# Nanobody mutants against the T9SS type A sorting domain-containing protein from Nonlabens

Target (numbered sequentially): MTTASTGEATDSSIRLYPNPAHKFIKITANNPIKSVSITEMHGRMISQTQFTGISNEQRVELAQLVSGIYFVTVKSDVGEKVEKLIVH

Parent nanobody (also numbered sequentially, not by an antibody scheme): QVQLQESGGGLVQPGGSLRLSCAASGLTSEEYLMGWFRQAPGKEREFVAMILLDDGLPDYADSVKGRFTISRDNGKNTVYLQMDSLKPEDTAVYYCAARNYREFSGAGTRKKLSWGQGTQVTVSS

Backbone model:
């Protein structure tokens, strides 16, 4: 029986590197990565990428980002994690 | 639930200065953004400045860079906006805002910025 939850689960296995980053980041987790979204510091969504494969590792290109601070939301099969990303 | 109380607004001549304060209660961690938006009559609410409470890194709208400075207190529940070299175009209601930056943008309920009641800043001769 599936029990509904009032909150989002955290996937603490999600890691993101390098940070600071320049052209790309790699994201790893213990579970398949479903999506990655990037927002500006004050909340504007810049990009969202959905992944169709089953992989615990994904590469995300940053070529269109100016230097600054961003938030990266990573969703896996089991949860989510928000990481602070510094782009040079 | 996060509650925000602004203070420090008022009437000031062009070229003058004001300091706004915003005290937060109900923060569940240090992983918050806090800052300021403003809204002039007939205009949309616009970003002014924001600071990460945990490491103090700020961001500013281009229109206020070099004139406004955002800072936080050591207790990390109050932010300040020092507004120097004020212009008539800075006249607005200034709203404090806060958001936990770890909150997910998942399906269903999504947390948005928490808002204060606003404080009026008027820059006039």
């Amino acid at each position: 029986m599936t029990t509904a939850s009032t909150g989002e689960a955290t996937d603490s296995s999600i890691r993101l590197y390098p940070n600071p980053a320049h052209k790309f980041i790699k994201i790893t987790a213990n579970n398949p990565i479903k999506s990655v979204s990037i927002t500006e510091m004050h909340g504007r969504m810049i990009s969202q990428t959905q992944f169709t494969g089953i992989s615990n590792e994904q590469r995300v290109e940053l070529a269109q980002l100016v230097s600054g601070i961003y938030f990266v939301t990573v969703k896996s099969d089991v949860g989510e994690k928000v990481e602070k990303l510094i782009v040079h | 639930q996060v509650q925000l109380q602004e203070s420090g607004g008022g009437l000031v001549q062009p070229g003058g200065s004001l300091r706004l304060s915003c005290a937060a209660s109900g923060l569940t961690s240090e992983e918050y953004l806090m800052g300021w938006f403003r809204q002039a009559p007939g205009k949309e609410r616009e970003f002014v400045a924001m600071i990460l409470l945990d490491d103090g890194l700020p961001d500013y709208a281009d229109s206020v860079k070099g004139r406004f400075t955002i800072s936080r207190d050591n207790g990390k529940n109050t932010v300040y906006l020092q507004m120097d070299s004020l212009k008539p175009e800075d006249t607005a209601v200034y709203y404090c805002a806060a958001r936990n930056y770890r909150e997910f943008s998942g399906a269903g309920t999504r947390k948005k910025l928490s808002w204060g009641q606003g404080t009026q800043v008027t820059v006039s001769s």

Every structure and every effect on binding here is computed from models, and nothing has been tested at the bench.

## CDR3 over F71 and V82

With L57K in CDR2 plus Y101F and F104S in CDR3, predicted binding holds steady. L57 of the starting design packs on target I69, and K57 still does. Y101 rests on target F71, and F101 keeps that contact without the hydroxyl, so the hydroxyl is probably not essential. F104 packs on target V82, while S104 swaps that for an H-bond to target E80. L33, which isn't mutated, loses its contact with target M41. The parent stays as it was.

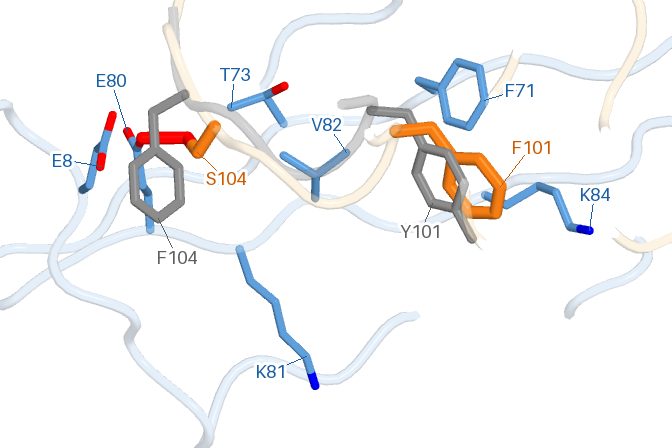
Y101F and F104S near target F71, V82 and E80, with the old side chains in gray, the new ones in orange and the target's residues in blue. Dashes in these pictures mark polar contacts in a single prediction; a bond that most other predictions lack is treated as absent in the text.

The D59M, F104R variant's predicted affinity for the target decreases. D59, in CDR2, only grazes target M41 in the parent, whereas F104 packs on target V82. The model can't place either new side chain reliably, so there are no new contacts to read. One possible reason is that R104 puts a positive charge where an uncharged aromatic ring sat against a nonpolar valine. The two mutations come together, so D59M may share the blame. The parent is unchanged.

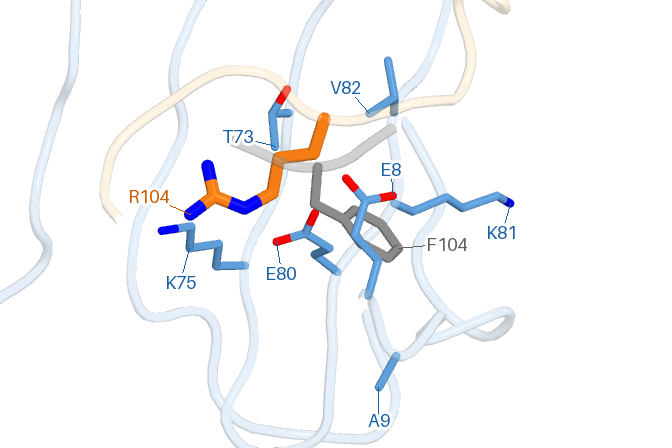
F104R in CDR3, drawn with target V82, E80 and K81.

I'd call L52F plus G106R a loser for binding the target, and by a large predicted margin. In the parent, L52 in CDR2 packs on target M41 and K84, and G106 in CDR3 has no steady contact with the target. Neither replacement gets a trustworthy position. Both are bulkier than what they replace, and crowding may be the trouble, though this mutant can't say at which position. Neither mutation is kept.

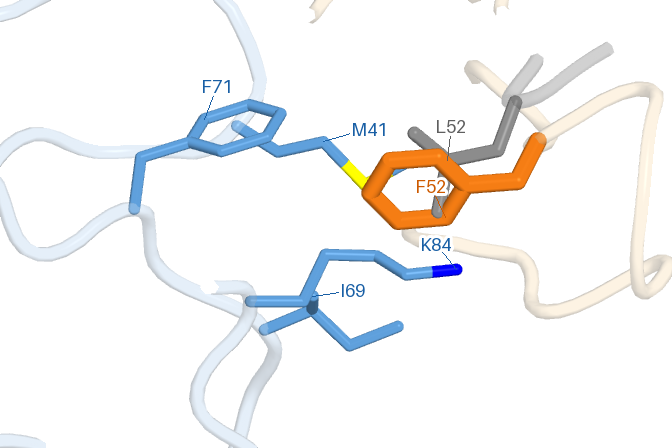
L52F in CDR2, drawn with target M41, I69, F71 and K84.

Y101W, E103D and S105G, all in CDR3, are worth a look, because together they improve predicted binding to the target. Y101 touches only target F71, while W101 packs on target F71, V82 and the nonpolar part of K84. The larger aromatic surface is a likely contributor. G105 grazes target T73, K75, E80 and V82, where S105 brushed only E80, and position 103 has no steady contact either way. F104 also picks up target G43 and F71, though R102 loses its salt bridge with target E83. All three mutations go into the new parent.

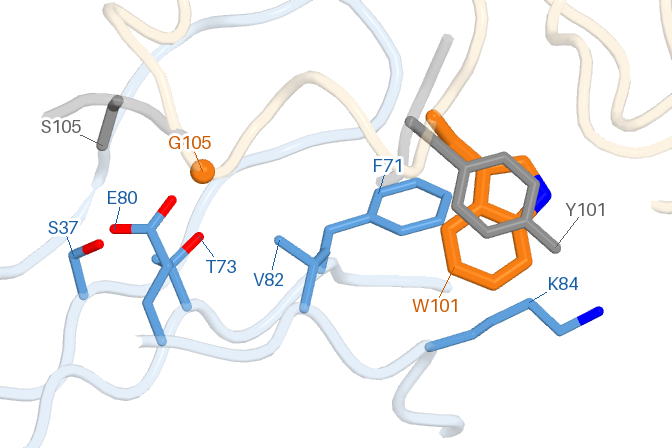
Y101W and S105G in CDR3, drawn with target F71, V82, E80 and K84.

## CDR1 and CDR2 around M41

L33M, L52Y and G105R on the binder: predicted binding is down vs. the parent. M33 in CDR1 keeps L33's contacts with target M41 and F71. Y52 holds on to target I69 and K84 but drops F71. R105 gains an H-bond to target T10 and packs on target E80 and V82, yet the new contacts don't rescue the mutant. Elsewhere, D54 loses its salt bridge with target K84, R102 loses its H-bond to the backbone of target V82, and D59 ends up near the like charge of target E40. Position 52 has now taken two larger aromatics, F and Y, both in weaker mutants, so leucine's size may matter there. The parent carries on.

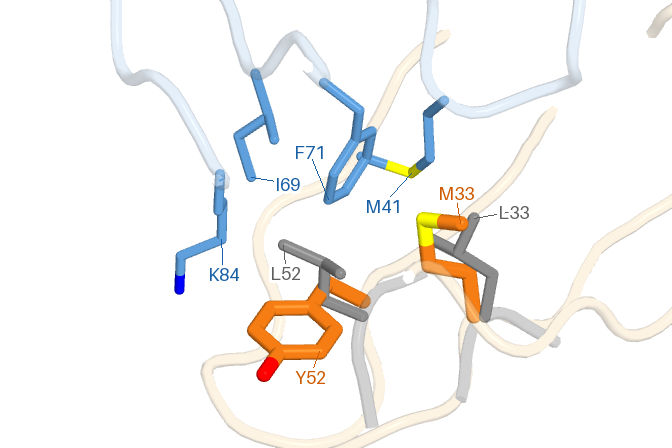
L33M and L52Y, drawn with target M41, I69, F71 and K84.

With L33F, M50H, I51M and W101Q, predicted binding weakens sharply. The parent's L33 packs on target M41 and F71, M50 on target M41 and H42, and W101 on target F71, V82 and K84, while I51 only brushes M41. None of the four new side chains can be placed with confidence. Q101 replaces a large aromatic with a smaller polar group, which plausibly costs contact with F71 and V82, but four changes at once leave the damage unassigned. None is carried forward.

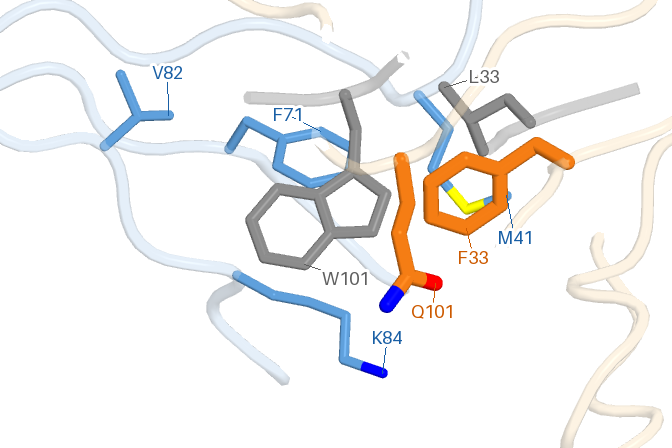
L33F and W101Q, drawn with target M41, F71, V82 and K84.

The L33V, L113F variant's predicted affinity for the target increases. V33 is smaller than L33 but still packs on target M41 and F71. L113, late in CDR3, has no steady contact, whereas F113 packs on target H42 and G43. That added aromatic contact is the more visible change and may explain the gain, though the two mutations aren't separated. Both join the parent.

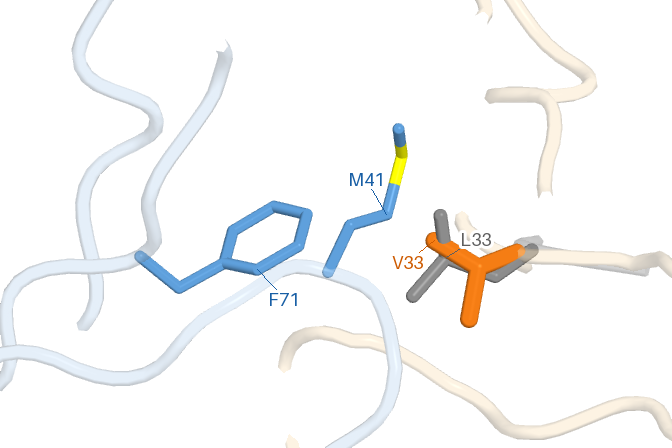
L33V in CDR1, drawn with target M41 and F71.

## CDR2 beside I69 and K84

I'd call D54E, L57Y, D59V and W101V a loser for binding the target, as predicted. E54 keeps the negative charge of D54 but not its salt bridge with target K84. Y57 stays on target I69 and adds G68, and V59 keeps D59's contact with target M41. W101 packs on target F71 and V82, while V101 reaches only F71. L52 also lets go of F71. The smaller, non-aromatic side chain at 101 is a reasonable suspect, but not an isolated one. The parent stays.

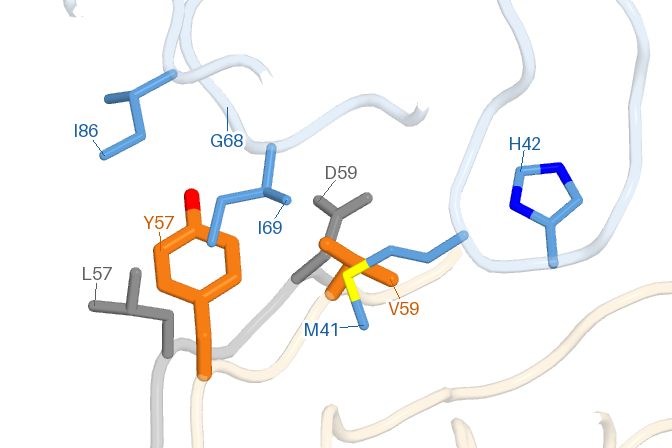
L57Y and D59V in CDR2, drawn with target M41, G68 and I69.

P58A, G106S, A107S and R110L are worth a look, because as a set they don't move predicted binding to the target. P58 in CDR2 grazes target M41 and I69, and A58 grazes only I69. In CDR3, S106 makes an H-bond to target E80 through its backbone, not its serine side chain. Positions 107 and 110 have no steady contact before or after. D59 loses target M41, which may offset the new H-bond. The set is not adopted.

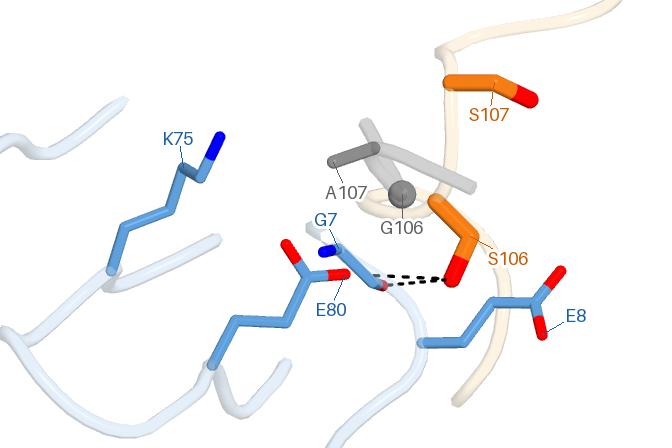
G106S and A107S in CDR3, drawn with target E8, K75 and E80.

D54Q, R102T, G108A and T109Y on the binder: predicted binding is flat vs. the parent. Q54 has no charge and loses the salt bridge with target K84. T102 is too short to keep R102's H-bond to the backbone of target V82 and only brushes that residue. Y109 newly packs on target M45, which may make up for some of this, while position 108 stays out of contact. D59 again lets go of target M41. The parent keeps its own residues.

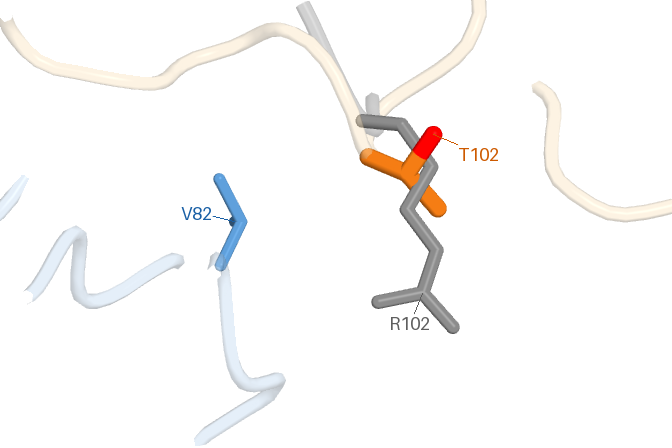
R102T in CDR3, drawn with target V82.

With I51L, D54G, P58E and T109D, predicted binding holds steady. G54 has no side chain to reach target K84, so the salt bridge is gone. L51 loses I51's faint touch on target M41, E58 still brushes M41, and D109 grazes target G43. L52 drops F71, D59 drops M41 and W101 drops V82. The contacts alone don't explain how the mutant holds level after so many losses. Nothing is carried forward.

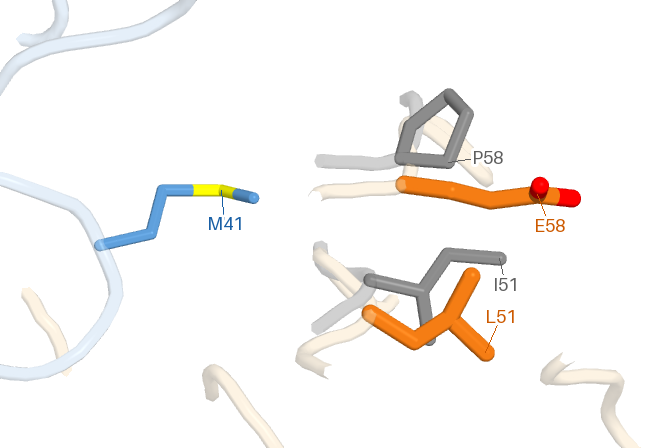
I51L and P58E in CDR2, drawn with target M41.

## CDR3 near E80 and T73

The D59V, G105L, G106H, T109H variant's predicted affinity for the target decreases. V59 keeps the contact with target M41. G105 only grazes target T73 and K75, while L105 packs on target E80 and K81. H106 brushes target E8 instead of E80, and H109 finds nothing. L105 has more contact than G105 but sits in a weaker mutant, as R105 did, so any sizeable side chain may be unwelcome there. The parent remains in place.

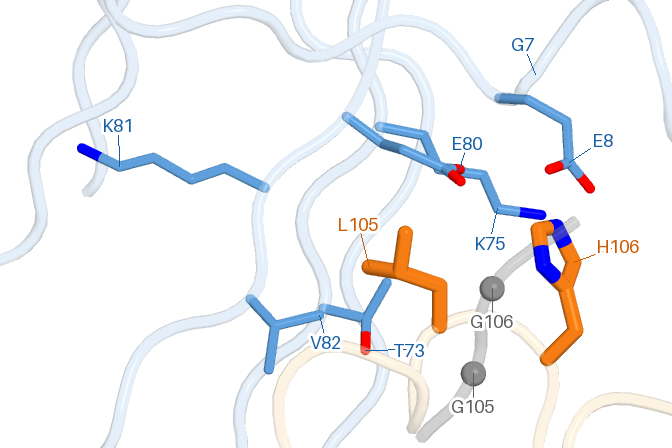
G105L and G106H in CDR3, drawn with target E8, T73, E80 and K81.

I'd call V33P, R99P, F104Q and G105L a loser for binding the target, with a large predicted drop. V33 packs on target M41 and F71. F104 packs on target T39, M41, G43 and F71, and its backbone makes an H-bond to T73. R99 has no steady contact, and G105 barely grazes T73 and K75. The model places none of the replacements confidently. Two new prolines, which stiffen a chain, could disturb the loops, and Q104 is more polar than the ring it replaces, but the causes can't be split. The set is dropped.

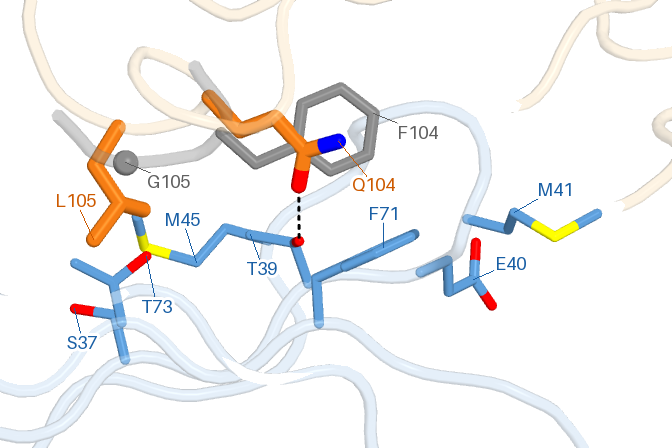
F104Q and G105L in CDR3, drawn with target T39, M41, F71 and T73.

## CDR2 and CDR3 together

E31D in CDR1 and L57S in CDR2 are worth a look, because they improve predicted binding to the target. D31 keeps the charge of E31, and neither touches the target steadily. S57 is smaller and more polar than L57 yet still packs on target I69. Meanwhile L52 loses target M41 and F71, and R102 loses its H-bond to the backbone of V82. The listed contacts don't account for the gain. Both mutations enter the parent.

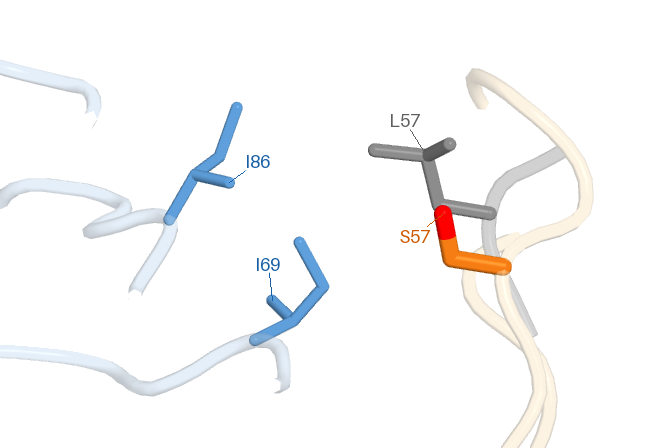
L57S in CDR2, drawn with target I69 and I86.

G106S, T109G and K111D on the binder: predicted binding is flat vs. the parent. G106 grazes target S37 and M45, while S106 packs on target K75 and forms an H-bond with it. G109 gives up T109's contact with target G43, and position 111 has no steady contact with either charge. A gain at 106 and a loss at 109 may roughly cancel. The parent doesn't change.

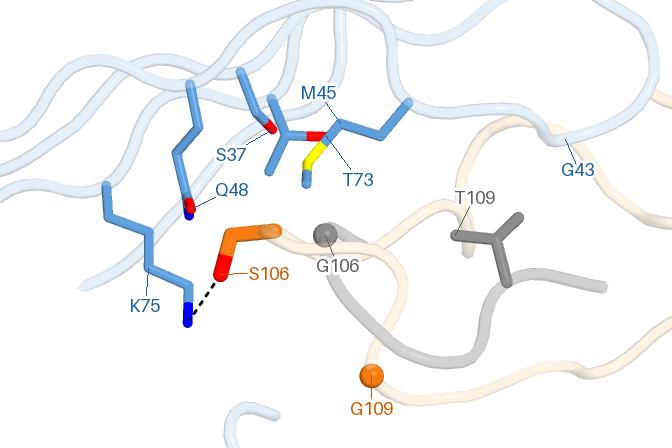
G106S and T109G in CDR3, drawn with target S37, G43, M45 and K75.

With M34L, L53W, P58A and F104I, predicted binding improves. The binder's pose shifts, so this is more than a local swap. F104 packs on target T39 and F71, with a backbone H-bond to T73, while I104 packs on target E8, A9 and E80. L52 regains M41 and F71, and the backbone of G105 makes an H-bond to E80. Positions 34 and 53 have no steady contact, and A58 brushes M41 just as P58 did. I104 stays nonpolar but is smaller than F104, which may suit the new pose. All four mutations are kept.

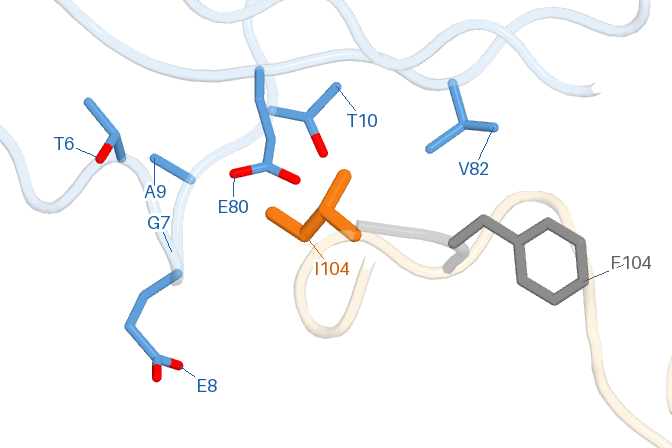
F104I in CDR3, with the old binder laid onto the new pose, drawn with target E8, A9 and E80.

This last mutant is the overall best, and its predicted binding is far better than the starting design's.

Final nanobody: QVQLQESGGGLVQPGGSLRLSCAASGLTSEDYVLGWFRQAPGKEREFVAMILWDDGSADYADSVKGRFTISRDNGKNTVYLQMDSLKPEDTAVYYCAARNWRDIGGAGTRKKFSWGQGTQVTVSS

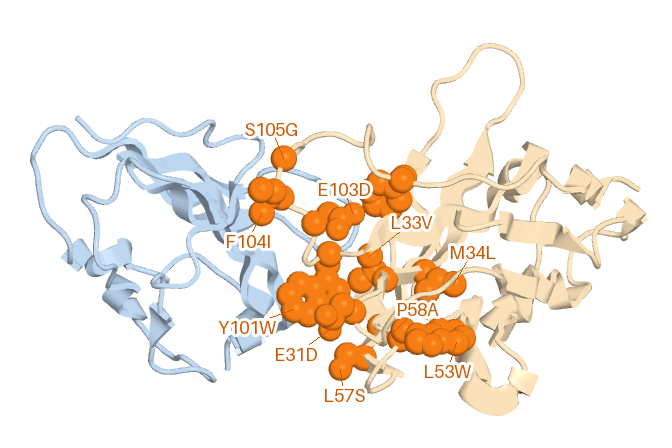
The whole final complex, with the target in pale blue, the binder in pale orange and the side chains that differ from the start as orange spheres.

## What this target wants from a binder

The predictions favor a mostly nonpolar binder surface over target M41, I69, F71 and V82. W101 is central: it packs on F71, V82, E83 and K84. Y and F at 101 look interchangeable, while V and Q appear only in weaker mutants.

L52 spans M41, I69, F71 and K84, and is best left alone, since both larger aromatics there come with losses. M50 covers M41 and H42, and its one replacement, H, sits in a much weaker mutant. Position 33 wants a modest nonpolar side chain: V is in the final design, while F and P appear only in steep losses. F113, alongside framework F37 and F47, gives H42 aromatic company.

Position 57 accepts S or K beside I69, so it needn't be greasy. At 104, I serves the final pose and F the earlier one. S is tolerated once, but R and Q come with losses. G is the safer choice at 105, where R and L both sit in weaker mutants.

D54 pairs with K84, yet mutants without that salt bridge can hold level, so it looks helpful at most. D59 is worth keeping, as M and V there turn up only in weaker mutants. Most of these mutations were tried in groups, so each lesson is a lean, not a rule.